# Side-chain substitutions in a minibinder against a DUF1844 protein

The target was a DUF1844 domain-containing protein from Deinococcus.

Target sequence: MPNADFVGLVQSLLSTAEGAMGEFSPVHHRVQNDGLARDRAKKTVESSLRLLIMLQEKTRGNLDFTESDILSSAIQVVRDYHHQFEA

Starting binder sequence: MSSSSSSSLSSFAKELLEGAEELAEFMEELAEDSSGGGSSSRRFRRLIRDLMNRVKRFIRILS

Modelled complex:
Amino acid sequence: MPNADFVGLVQSLLSTAEGAMGEFSPVHHRVQNDGLARDRAKKTVESSLRLLIMLQEKTRGNLDFTESDILSSAIQVVRDYHHQFEA
Amino acid sequence: MSSSSSSSLSSFAKELLEGAEELAEFMEELAEDSSGGGSSSRRFRRLIRDLMNRVKRFIRILS
């Protein structure tokens, strides 16, 4: 069974990236044109992604299928967010 | 006598705390930059607090 504290941590990191994207999205025409606000949102997303990848590396071989799937899915979602800054 | 847990904690726990603190710094900057006023700032501070609590809880599981 998945460890609730691990899942909660992964979900919190994902929520952080979504929050940064929310600040980017609700005012996105202004934030997209404001390089400082865009850069801060990008750095937040990058930091979340780095932590998720570090969690994956440090827990390799120690996660059940559900935990691994949740983590891998979160990583992919945040990678897609990061790609939006580079597109 | 005293525990040396801070220096002998796994490098995992140290890296997790350092990364979480870095993320919290970026989130605080983002919250301060928000024109959404106090409610957006409070929401980000709540997210930061929740993240740090979950990091601490997870580290206790590792030990």

All structures and binding effects described here were computed, not measured.

## 1. Phe12Ala and Phe58Leu

The substitutions Phe12Ala and Phe58Leu were predicted to be unfavorable for binding. In the binder's first helix, Phe12 had covered target Met54, Leu55, Lys58 and Thr59, whereas alanine reached only Lys58. In the second helix, Leu58 kept target Phe6 but lost Leu9. Both smaller side chains probably buried less nonpolar surface, and the starting sequence remained the working design.

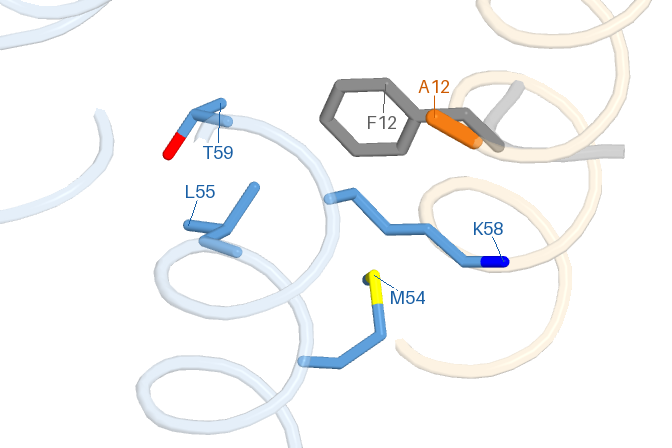
Phe12Ala beside target Met54, Leu55, Lys58 and Thr59, with the old side chain gray, the new one orange and target residues blue. Here and below, any dashes link polar atoms that lie close in one sampled model; a bond that most other predictions lack is treated as absent in the text.

## 2. Phe12Tyr and Phe58Arg

Phe12Tyr with Phe58Arg sent predicted affinity sharply down. The mutant could not be placed reliably on the target, so its contacts were unknown. Setting a hydroxyl near target Met54 and Leu55, or a charge against Phe6 and Leu9, may have been costly, since polar groups give up water when buried. Neither substitution was kept.

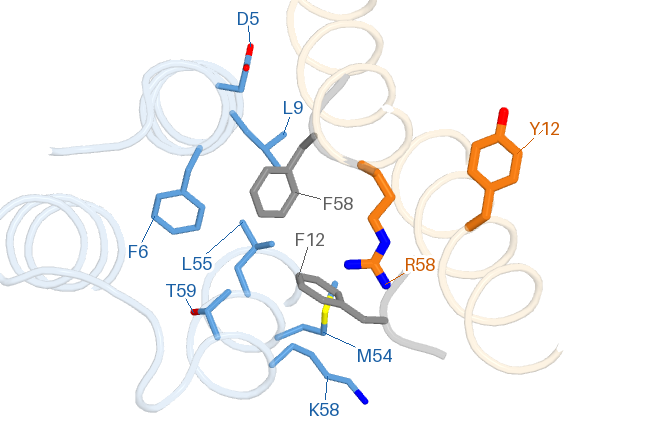
Phe12Tyr and Phe58Arg laid onto the earlier design's pose, near target Phe6, Leu9, Met54 and Leu55.

## 3. Phe26Ile and Asp33Ala

After Phe26Ile and Asp33Ala, both in the first helix, the modelled affinity was higher. Ile26 still rested on target Lys43 and Thr44 but no longer reached Ser47. Ala33 gave up the aspartate's salt bridge to target Arg40 and settled against Leu36 and Ala37. Exposed salt bridges often contribute little, and alanine favors a helix more than aspartate does, which may explain why the exchange paid. The pair became part of the working design.

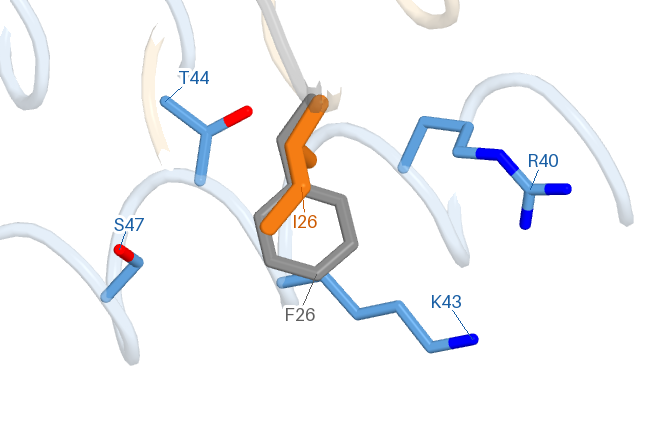
Phe26Ile with target Arg40, Lys43, Thr44 and Ser47.

## 4. Leu30Phe and Asp50Arg

The outcome of Leu30Phe and Asp50Arg was a predicted loss of binding. Leu30, in the first helix, had fitted against target Ala20, Arg40 and Ala41; phenylalanine met Ala37 and Arg40 instead. Nearby, binder Glu29 lost its salt bridge to Arg40, and binder Ala33 left Leu36, suggesting that the ring disturbed its neighbors. Binder position 50 only grazed target Ser12 with either charge. The mutant was discarded.

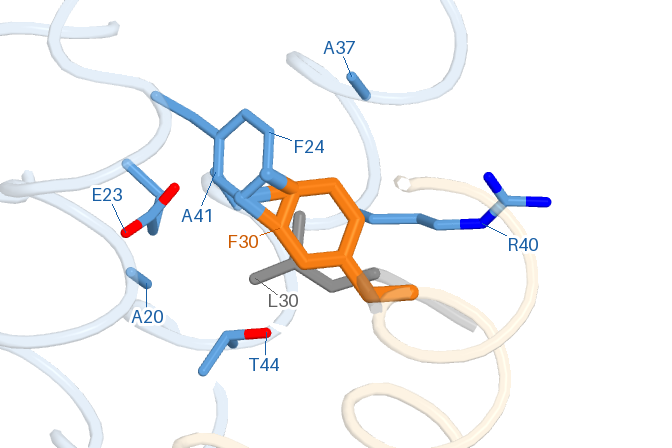
Leu30Phe among target Ala20, Ala37, Arg40 and Ala41.

## 5. Ser34Val and Ser35Gly

With Ser34Val and Ser35Gly applied, binding was predicted to be enhanced. At the end of the first helix, valine lay against target Glu23 as serine had, while loop position 35 made no lasting target contact before or after. Binder Leu16 lost touch with target Leu55. These contacts did not explain the gain, although valine offered more nonpolar surface and glycine may have eased the turn. Both substitutions were carried forward.

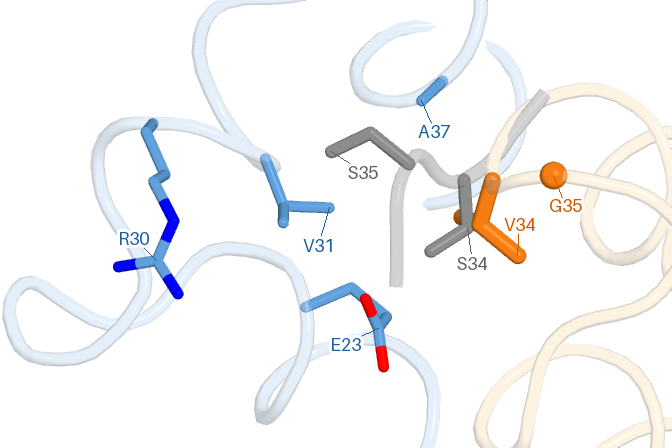
Ser34Val and Ser35Gly near target Glu23, Arg30, Val31 and Ala37.

## 6. Leu30Phe and Arg54Pro

The computed effect of Leu30Phe with Arg54Pro was strongly unfavorable. Phe30 reached target Glu23 and Phe24 but lost Ala37. Binder Arg54 had stretched across target Gly8, Leu9 and Ser12, of which proline retained only Leu9, and binder Leu47 lost target Ser15. Proline lacks the backbone NH needed for helical hydrogen bonding and may have distorted the second helix. The working design was unchanged.

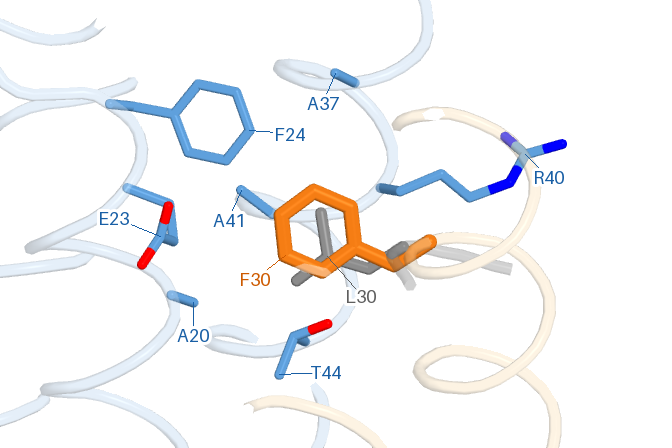
Leu30Phe with target Ala20, Glu23, Phe24, Ala37, Arg40 and Ala41.

## 7. Ser40Arg and Ile61Glu

Ser40Arg and Ile61Glu, at opposite ends of the second helix, left predicted affinity about level. Arginine replaced the serine's hydrogen bond to target Glu23 with a salt bridge. Glu61 formed a hydrogen bond to target Asn3 but brought a negative charge close to Asp5, against which isoleucine had rested. The effects may have cancelled, or each may have been small. Neither was adopted.

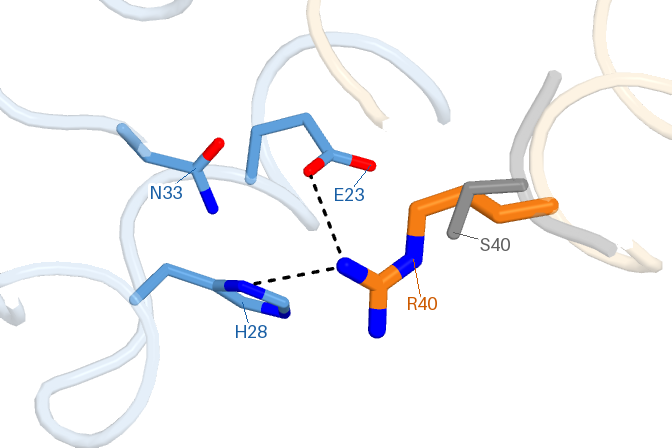
Ser40Arg near target Glu23, His28 and Asn33.

## 8. Leu23Asn and Phe44Trp

After Leu23Asn and Phe44Trp, the expected affinity was lower. Midway along the first helix, Asn23 hydrogen-bonded to target Ser47 and Ser48 and kept Leu51, but lost Thr44. In the second helix, Trp44 retained target Gly19, Ala20 and Glu23, extended to Thr16 and Thr44, and hydrogen-bonded to Glu23. The new bonds perhaps failed to repay the burial of a polar amide, or the larger ring crowded the site. The mutant was set aside.

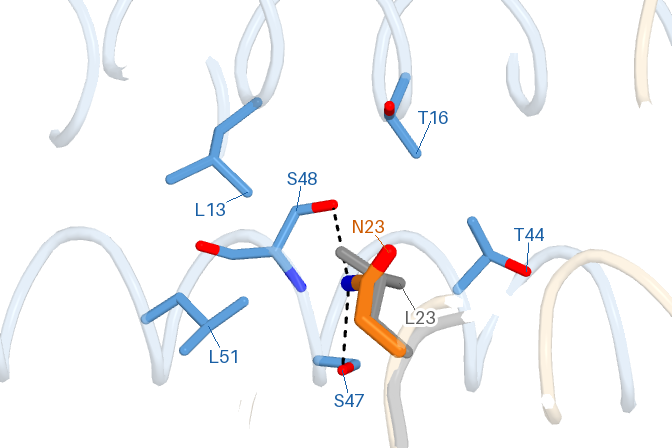
Leu23Asn among target Thr44, Ser47, Ser48 and Leu51.

## 9. Leu30Phe and Ser40Arg

Combining Leu30Phe with Ser40Arg resulted in a predicted loss of binding. Phe30 kept the leucine's partners and added target Glu23, with which binder Arg40 also formed a salt bridge. Binder Leu47, however, lost target Ser15. Because Ser40Arg had already appeared in a neutral mutant, the ring was the likelier cause, though it was not tested alone. The working design kept Leu30 and Ser40.

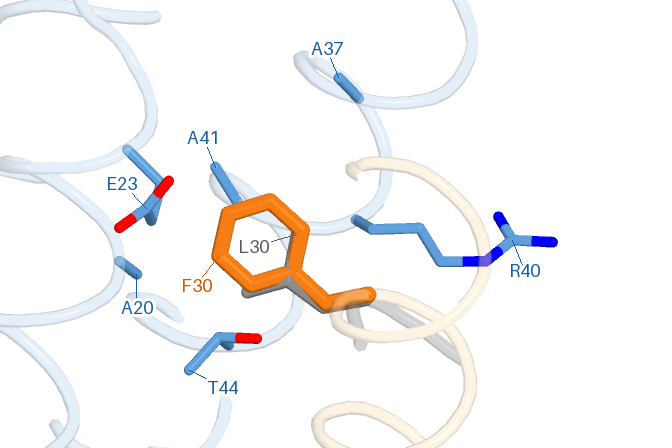
Leu30Phe beside target Ala20, Glu23, Ala37, Arg40 and Ala41.

## 10. Phe44Tyr and Leu47Phe

With Phe44Tyr and Leu47Phe applied, modelled binding was greatly reduced. Tyr44 hydrogen-bonded to target Glu23 but left Gly19 and Ala20, and binder Ser40 lost its own bond to Glu23. One helical turn away, Phe47 only skimmed target Ser15, on which leucine had rested. The small residues on this target face may have left little room for enlarged side chains. Both substitutions were dropped.

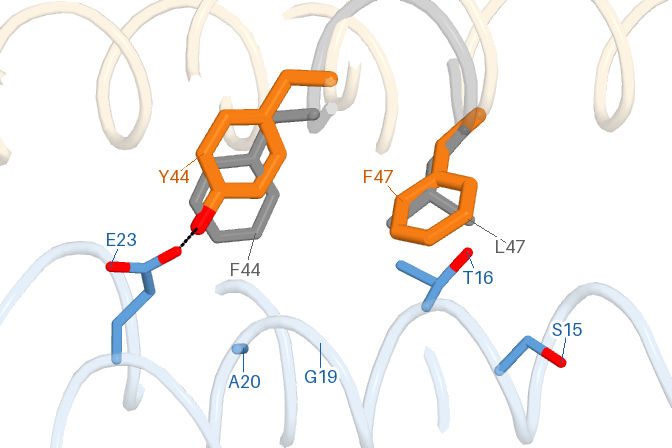
Phe44Tyr and Leu47Phe opposite target Ser15, Gly19, Ala20 and Glu23.

## 11. Phe12Leu and Phe44Ile

Phe12Leu together with Phe44Ile was predicted to be favorable for binding. Each new side chain touched less of the target: Leu12 kept only Met54 and Lys58, and Ile44 only Glu23. Elsewhere, binder Ser11 gained a hydrogen bond to target Lys58, binder Glu15 reached Met54, and binder Leu51 reached Thr16. Compact residues that remained substantially hydrophobic may have let both helices seat better. This mutant became the working design.

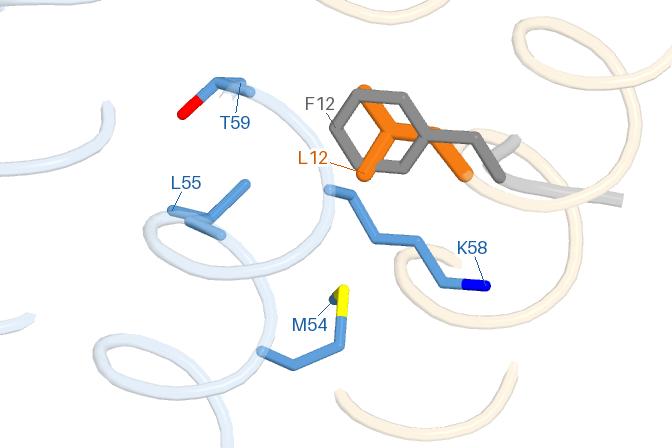
Phe12Leu with target Met54, Leu55, Lys58 and Thr59.

## 12. Met1Gln and Gly35Phe

Met1Gln and Gly35Phe brought predicted affinity down. At the binder's N-terminus, Met1 had nestled against target Phe6, Thr59 and Leu63, with a backbone hydrogen bond to Glu67. Glutamine held no stable contact, nor did either residue at loop position 35. Removing a hydrophobic anchor was a plausible cause, as was stiffening the loop. The mutant was not retained.

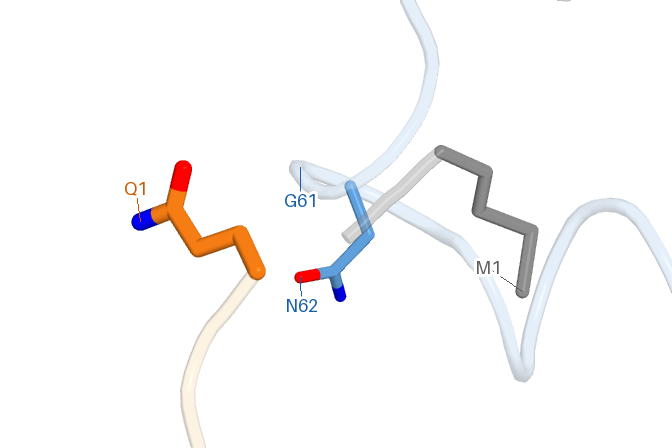
Met1Gln near target Gly61 and Asn62, with the old binder laid onto the new pose.

## 13. Ile26Phe and Leu30Phe

After Ile26Phe and Leu30Phe, the computed affinity was lower. The restored Phe26 kept target Lys43 but exchanged Thr44 for Ser47, while Phe30 added target Glu23 and Phe24 to the leucine's contacts. Broader contact evidently did not ensure a better fit, and rings on successive turns may have been too bulky. Ile26 and Leu30 stayed.

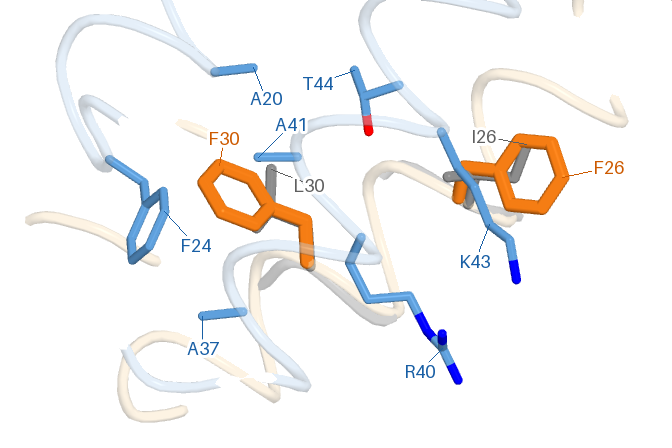
Ile26Phe and Leu30Phe with target Ala20, Phe24, Arg40, Lys43 and Thr44.

## 14. Ser40Arg and Val55Ala

The predicted outcome of Ser40Arg and Val55Ala was no real change in binding. Binder Arg40 again paired with target Glu23, which serine had already engaged. Position 55, in the second helix, only brushed target Leu9 as valine or alanine, so shortening it probably cost little. Binder Leu51 traded contact with target Thr16 for a backbone hydrogen bond to Ser12. The working design stood.

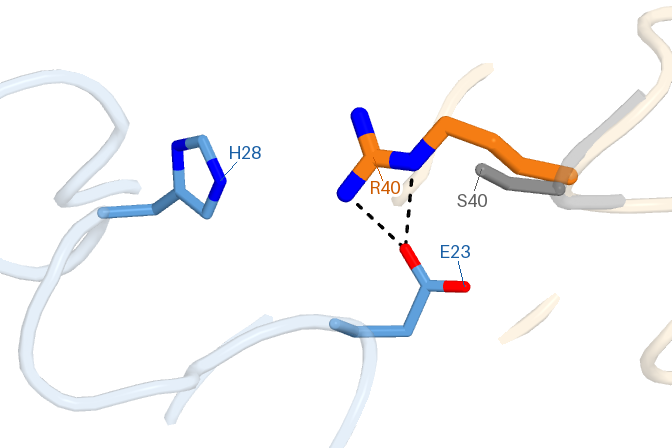
Ser40Arg beside target Glu23 and His28.

## 15. Glu15Val and Leu16Tyr

With Glu15Val and Leu16Tyr applied to the first helix, binding was expected to be much reduced. Val15 still touched target Met54 but could not form the glutamate's salt bridge to Lys58. Tyr16 kept target Leu9 and Met54, added Leu51 and Leu55, and hydrogen-bonded to the Leu51 backbone. Meanwhile, binder Ser11 lost Lys58 and binder Leu12 lost Met54. The ring may have displaced these neighbors, compounding the lost charge pair. The mutant was rejected.

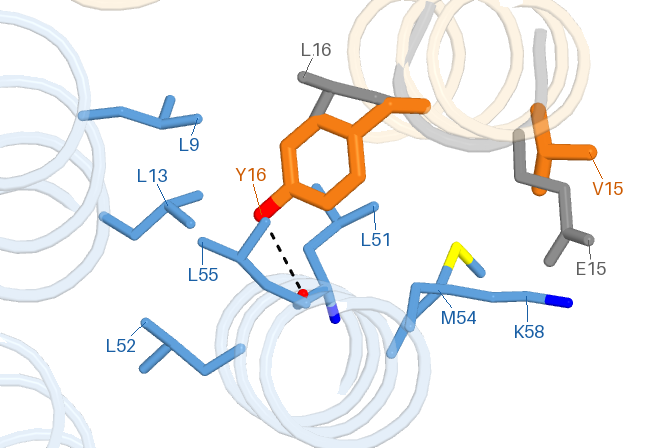
Glu15Val and Leu16Tyr among target Leu9, Leu51, Met54, Leu55 and Lys58.

## 16. Arg54Leu and Val55Phe

Arg54Leu and Val55Phe were predicted to be highly unfavorable for binding. Leu54 scarcely reached target Gly8, Leu9 and Ser12, which the longer arginine had covered. Phe55 pressed against target Leu9, Leu13 and Leu51, while binder Leu16 lost Leu9, Leu12 lost Met54, and Ser11 lost Lys58. The ring may have wedged into space already served by the first helix. Neither substitution was kept.

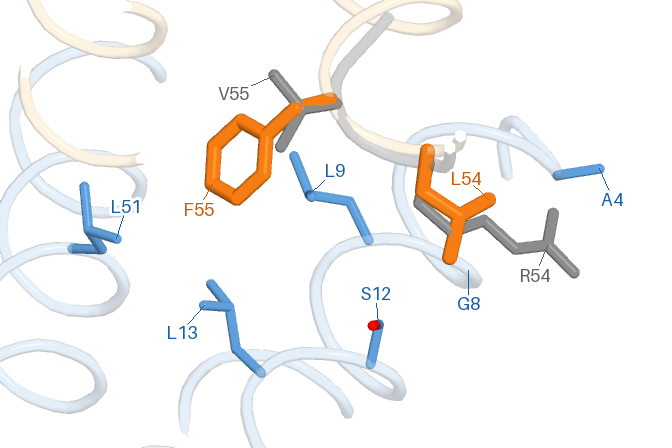
Arg54Leu and Val55Phe with target Gly8, Leu9, Ser12, Leu13 and Leu51.

## What the predictions favored

The best design was mutant 11, carrying Phe12Leu, Phe26Ile, Asp33Ala, Ser34Val, Ser35Gly and Phe44Ile. Its interface was modelled with confidence, and its predicted binding was far better than that of the starting design.

Final binder sequence: MSSSSSSSLSSLAKELLEGAEELAEIMEELAEAVGGGGSSSRRIRRLIRDLMNRVKRFIRILS

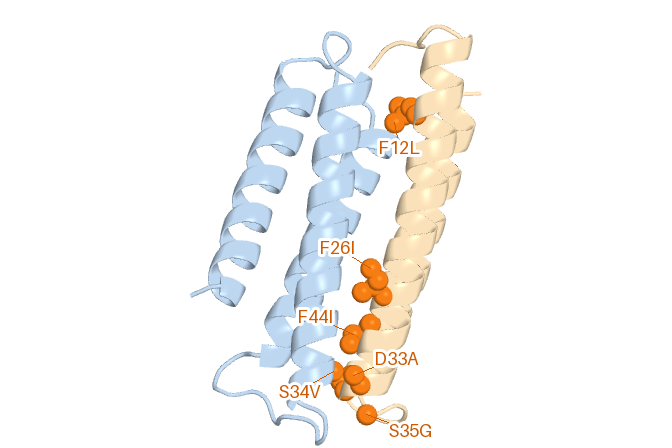
The final complex, with the target pale blue, the binder pale orange and side chains that differ from the start as orange spheres.

Because substitutions came in pairs, preferences at single positions remained inferences. The predictions favored medium-sized aliphatic side chains through the middle of the interface: binder Leu12 and Leu16 by target Met54, Leu23 by Thr44 and Leu51, Ile26 by Lys43, Leu30 by Ala20 and Ala41, Ile44 by Glu23, and Leu47 by Ser15. Small nonpolar residues suited binder positions 33 and 34, with glycine following in the loop. Binder Met1 and Phe58 covered the hydrophobic patch around target Phe6.

Around this core, the favored design paired binder Glu15, Glu22, Glu29 and Arg57 with target Lys58, Arg50, Arg40 and Asp5, respectively, and laid the long binder Arg54 over target Gly8, Leu9 and Ser12. Binder position 40 tolerated serine or arginine.

The predictions disfavored mutants with new or larger rings at binder positions 16, 30, 44, 47 and 55, polar groups at 1, 12, 23 and 58, alanine at 12, or proline within the second helix. On this target, a close hydrophobic fit appeared to matter more than added bulk or extra hydrogen bonds.